User: An exposed tryptophan near the N-terminus marks this site on a Rhodobacterales kynureninase. I have the target and a 63-residue minibinder.

Target: MDIWDDIDLGDIRRHSIALSEMFIAEVEALCPMLTLASPRDPSARGSQASFQFEHGYAAMQALIAQGVIGDFRAPDLMRFGFAPLYIGADDVKEAARRLAHVMQNRLWDDSVYQARAAVT

Starting binder: SEENLTEEEKKMFKLFKKLAKKFGIEVKSIEDAEEVLDKVSEPLSPESDVLWNLSLYFYNKNR

Computed backbone of the complex, before any changes:
Amino acid sequence: MDIWDDIDLGDIRRHSIALSEMFIAEVEALCPMLTLASPRDPSARGSQASFQFEHGYAAMQALIAQGVIGDFRAPDLMRFGFAPLYIGADDVKEAARRLAHVMQNRLWDDSVYQARAAVT
Amino acid sequence: SEENLTEEEKKMFKLFKKLAKKFGIEVKSIEDAEEVLDKVSEPLSPESDVLWNLSLYFYNKNR
């Protein structure tokens, strides 16, 4: 029997949700310009935390350059993931701090991010 | 590539491949993470949630 089949994925999900809730709370406190796009009820969502920002592509590219794990979905969705398999609570707080740094210093407002093709 | 993965990342990659297969997606290398990330959009179950998070991790690693 594969040990992975016996790993409690439900416990992993519960932990991932707790990490996502910590991230959401930190980001909303630090970044009022971002709008939560994920359902607040954890039973209605996965552990993904999603925020909308008008310049979300640029913000996400700047944030990825800071080493934060995430992606972007057009037109304005910044998506973040949380699994205890690779991050803990301190990592979540640091990710929120780095996102706040990008937003507060407008690091997304750079001509290098203005053309999406130039990034790819 | 897989040879640049830490021992912990190798364990995560094995889990990633196994979970992806349960969802009908064959993962042969780290480059396949983007396909999984695109196909698993609303991960409500524990399996899909873990799969989505692993796909995001490896997508970012390979980028």

Expert: The binder's third helix lies across the site, and its first reaches that tryptophan, target W4. Every structure and binding effect here, however plausible, is only a prediction.

User: Are the binder mutations L15H, L56A and Y59L together bad news for binding?

Expert: Yes, very bad news in the predictions. L15 rests on target W4, L56 on target I69, G70, D71 and F80, and Y59 on target D71. The variant has no reliable pose; lost packing is a plausible cause, but no single mutation can be blamed.

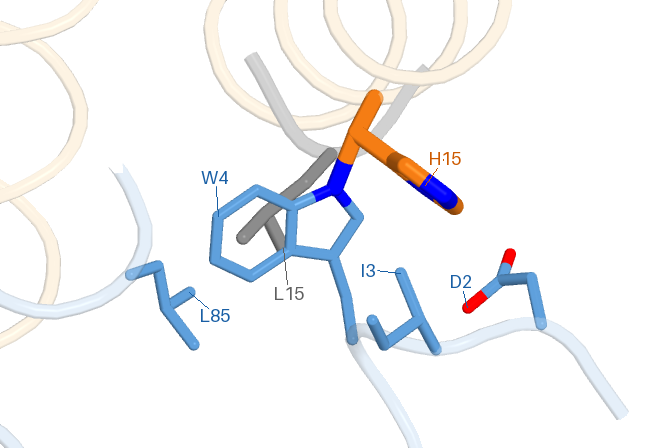
L15H near target W4 and L85, with the old side chain gray, the new orange and target residues blue. Each close-up shows one of several predicted models, with close polar atoms joined by dashes; a bond that most other predictions lack is treated as absent in the text.

User: Do N4E, L44N and N53Q weaken or strengthen binding?

Expert: They weaken predicted binding. Position 4 makes no lasting contact either way, while N44 gives up leucine's packing on target A44 and R45. The longer Q53 adds a hydrogen bond to target S16 but loses those to target F82 and Y86.

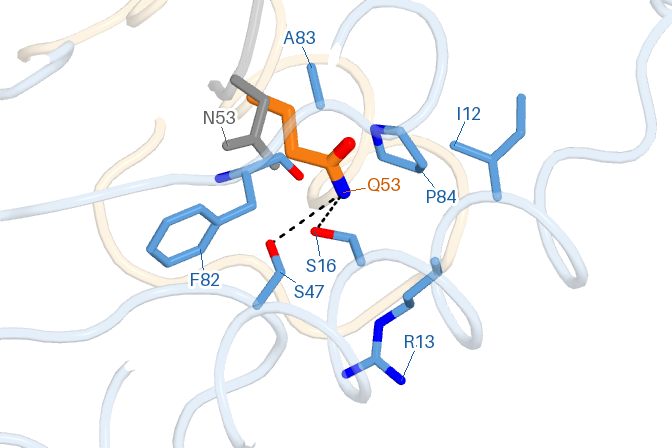
N53Q beside target S16, S47, F82 and A83.

User: Relative to the incumbent, is the E47S, L56E, Y57R variant tighter or looser?

Expert: Far looser, as modelled, with no dependable pose. E47 lies against target L9, and Y57 against target I69 and Y86. Charging both 56 and 57 probably suits their largely nonpolar surroundings poorly.

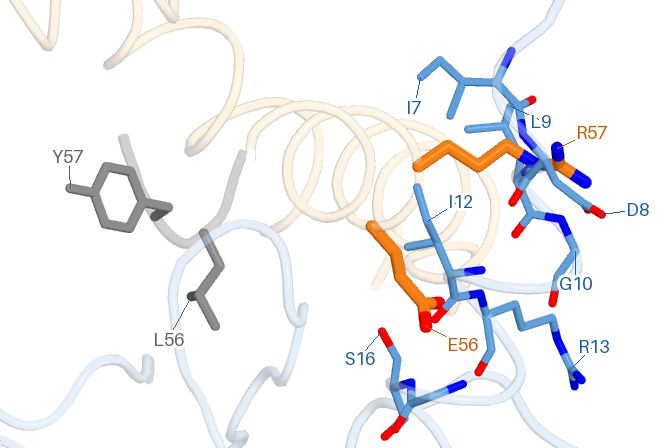
L56E and Y57R, with the variant laid onto the earlier design's pose and target L9, I12, R13 and S16 drawn.

User: My colleague thinks D38E, L44T and Y59R make a poorer binder. Is that true?

Expert: Yes, the predictions agree. E38 keeps the salt bridge to target R73. R59 gains one to target D71 but approaches the like-charged target R73, and T44 lets go of target A44 and R45.

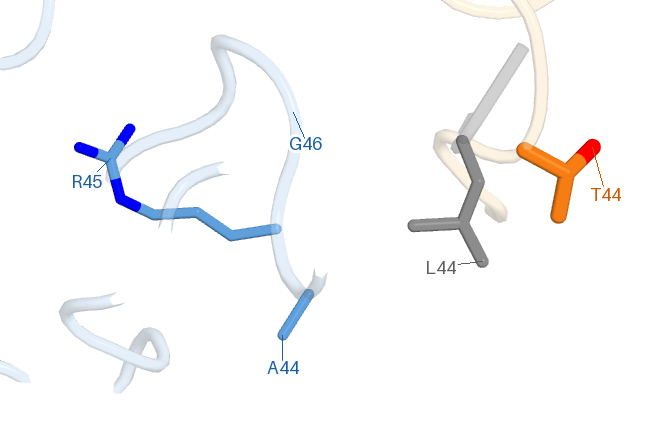
L44T beside target A44, R45 and G46.

User: Is combining L37I, D49Y and R63L bad news?

Expert: Yes, predicted binding falls sharply, and no pose is convincing. L37 touches target D71, and R63 target I64. D49 hydrogen-bonds to the side chain and backbone of target S47, which a bulky tyrosine is unlikely to reproduce, though its share of the loss is uncertain.

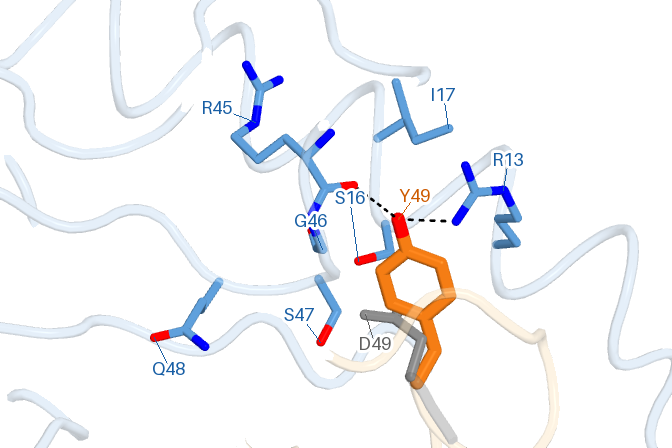
D49Y near target R13, S47 and Q48.

User: Does L56E alone weaken or strengthen binding?

Expert: It greatly weakens computed binding. Glutamate still touches target I69 and G70 and gains a hydrogen bond to the backbone of target G81, but leaves target F80 and sits near the negative target D71. Repulsion and lost nonpolar packing likely outweigh that bond.

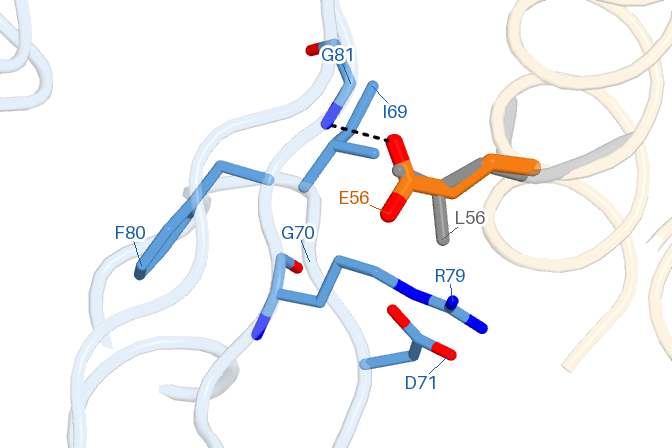
L56E among target I69, G70, D71, F80 and G81.

User: Is the L44F, L56K, R63N variant tighter or looser?

Expert: Much looser in the predictions, without a trustworthy pose. All three replace residues that pack against the target. Lysine might have paired with target D71, yet the result fits a preference for a hydrophobic side chain at 56, without isolating it.

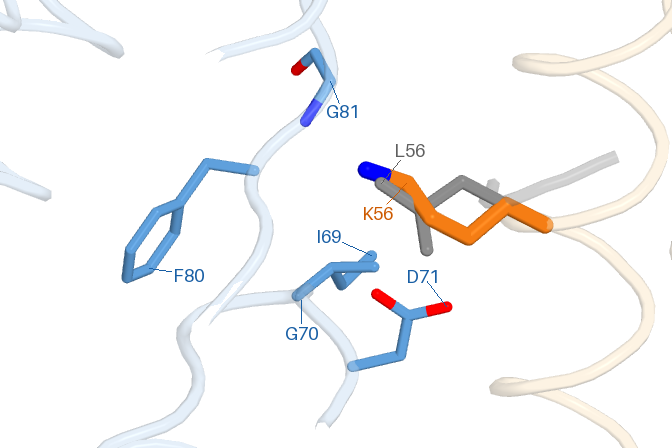
L56K near target I69, D71 and F80.

User: My colleague expects poorer binding from L37K, N53L and R63L. Do you agree?

Expert: No, predicted binding is stronger, and this variant becomes the incumbent. K37 adds a salt bridge to target D71 and a backbone hydrogen bond to target R79, despite nearing that positive charge. L53 trades asparagine's side-chain hydrogen bonds for nonpolar packing among target S47, G81, F82 and A83, while L63 stays on target I64. Binder D49 gains a salt bridge to target R13 as D38 loses its own to target R73. The credit belongs to the set.

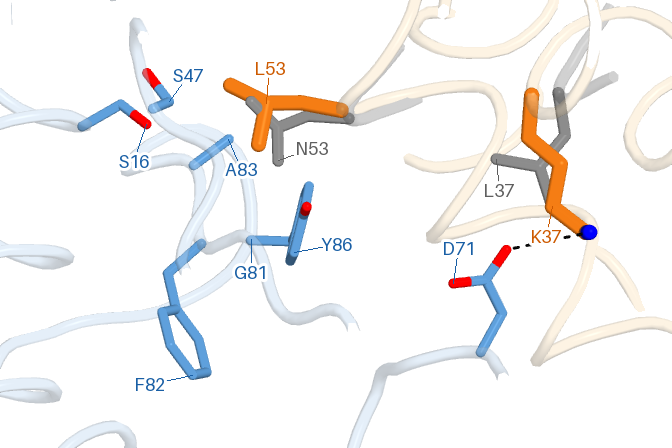
N53L and L37K with target S47, D71, G81, F82 and A83.

User: Are L19I, K37E and Y59W bad news?

Expert: Yes, the predicted loss is large. I19 settles against target L9, W59 reaches target I64, and E37 pairs with target R73 and R79. But E37 also turns attraction to target D71 into repulsion, which may outweigh those gains.

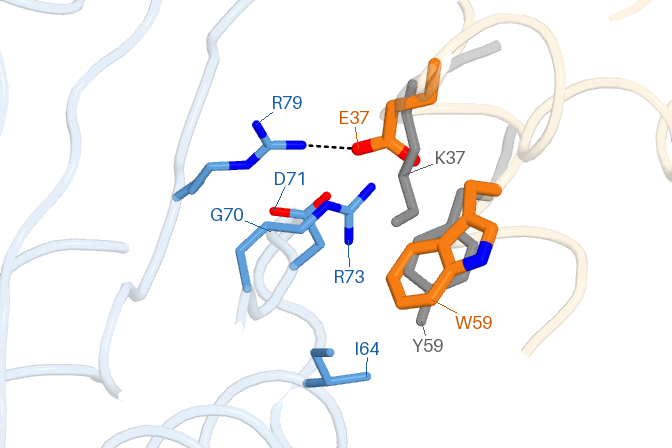
K37E and Y59W near target I64, D71, R73 and R79.

User: Does E8W weaken or strengthen binding?

Expert: It strengthens modelled binding and joins the incumbent. E8 has no steady partner, whereas W8 packs against target W4 and hydrogen-bonds to the backbone of target L85. A broad ring that can also donate a hydrogen bond seems well suited to this edge.

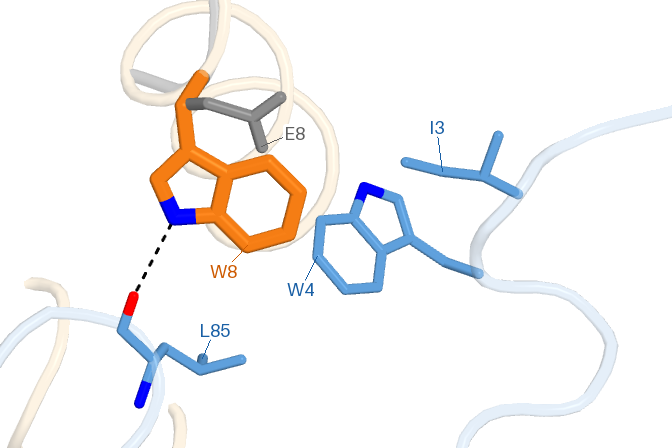
E8W beside target I3, W4 and L85.

User: Is the M12F, L53A, L63S variant tighter or looser?

Expert: Far looser by prediction, with no well-defined pose. M12 lies on target L85 and Y86, where a rigid ring may fit badly. Alanine probably underfills the space L53 occupies, and serine offers little to target I64.

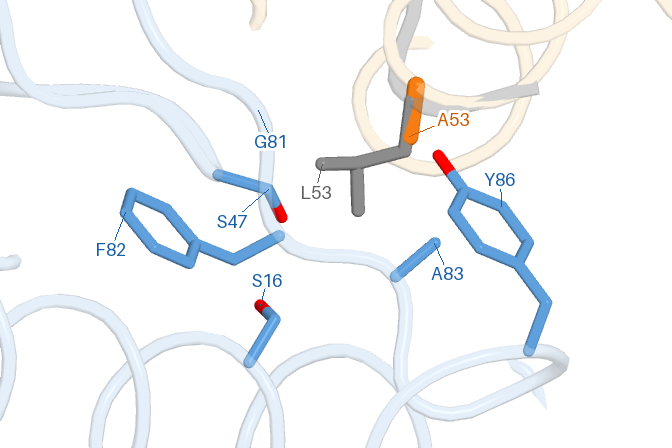
L53A among target S47, G81, F82 and A83.

User: Is my colleague right that K18N, V50T and Y57I bind more poorly?

Expert: Yes, much more poorly, as computed. N18 touches target W4 but forfeits salt bridges to target D2 and D5. T50 keeps target L9 and loses target I12; I57 keeps target Y86 and loses target I69. Any of these could contribute.

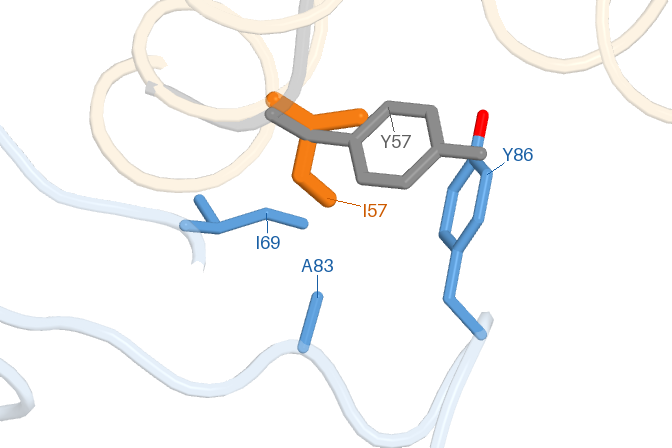
Y57I with target I69, A83 and Y86.

User: Is Y57H alone bad news?

Expert: Yes, predicted binding drops steeply. Tyrosine spans target I69 and Y86, but histidine reaches only the latter, and binder W8 slips off target W4. Since isoleucine also misses target I69, reach appears to matter here.

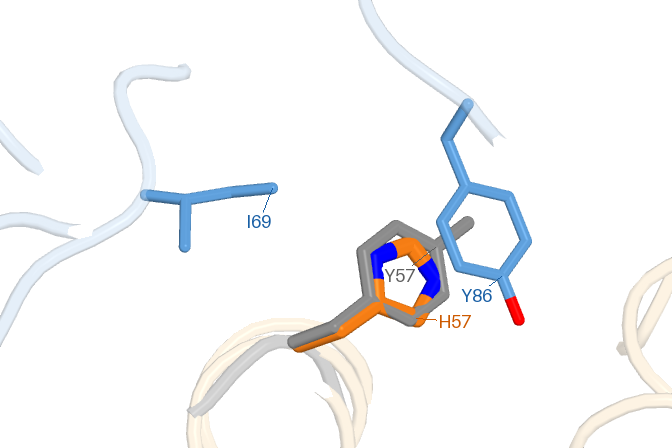
Y57H with target I69 and Y86.

User: Do L44E, E47S and N60A weaken or strengthen binding?

Expert: They weaken it greatly in the model. E44 leaves target A44 and R45, as asparagine and threonine did, and S47 only grazes target L9. A60 still touches target I69 but cannot make asparagine's hydrogen bond to the backbone of target G70.

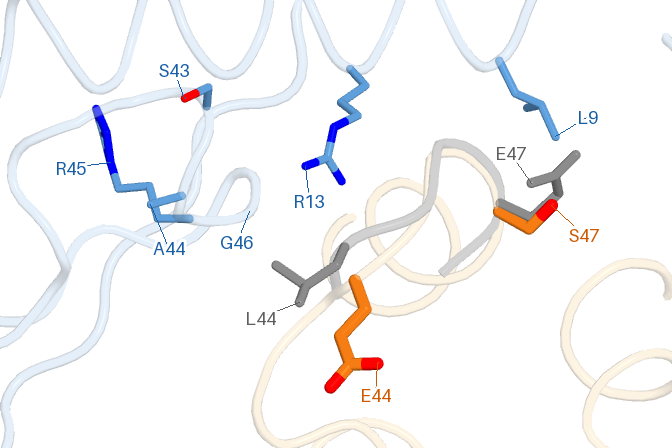
L44E and E47S near target L9, A44 and R45.

User: Is the W52I variant tighter or looser?

Expert: It is expected to be looser. Tryptophan covers target Q48, F80 and G81; isoleucine retains only the first. Binder L56 also loses target I69 and G70, suggesting that the large ring helps seat the helix.

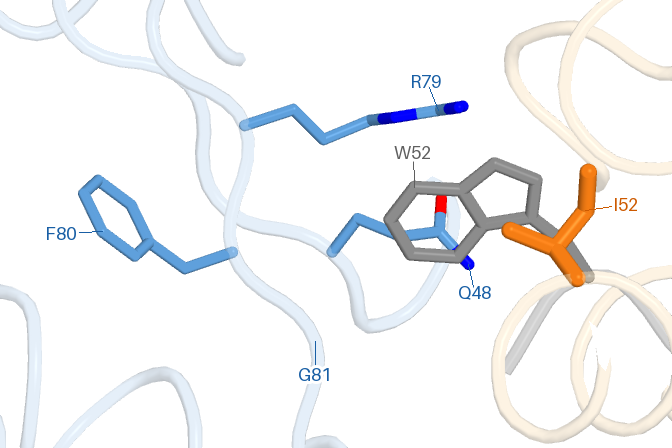
W52I beside target Q48, F80 and G81.

User: My colleague thinks L53F binds more poorly. Is that so?

Expert: Yes, predicted binding is far poorer. Phenylalanine touches target S16 and A83 but loses target S47, G81, F82 and Y86, and binder W8 parts from target W4. The ring is probably too bulky to sit where leucine does.

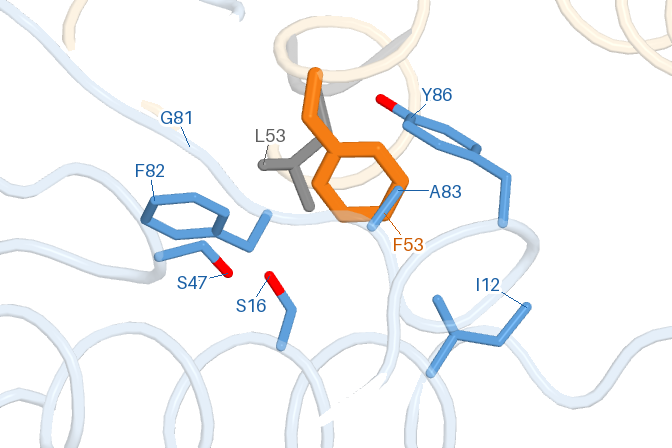
L53F among target S16, S47, G81, F82 and A83.

User: Which design is best overall, and what does this target want?

Expert: The incumbent carrying E8W, L37K, N53L and R63L, which is predicted to bind far better than the start.

Final binder: SEENLTEWEKKMFKLFKKLAKKFGIEVKSIEDAEEVKDKVSEPLSPESDVLWLLSLYFYNKNL

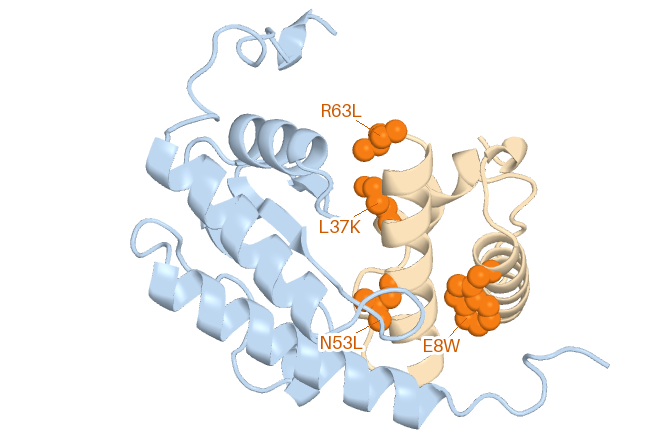
The whole final complex, target pale blue and binder pale orange, with side chains that differ from the start as orange spheres.

The predictions favor a hydrophobic face on the binder's third helix: tryptophan at 52 over target F80 and G81, a medium-sized leucine at 53 against target F82 and A83, leucine at 56 by target I69 and F80, and tyrosine at 57 spanning target I69 and Y86. On the first helix, they favor tryptophan at 8 against target W4.

With less certainty, because these positions change only in combination, they favor leucine at 44 on target A44 and R45, lysines at 18 and 37 facing target acids, and the hydrogen bonds from binder D49 and N60 to target S47 and G70. They argue against smaller side chains at 52 or 57, a bulky ring at 53, charge at 56, and polar replacements at 44.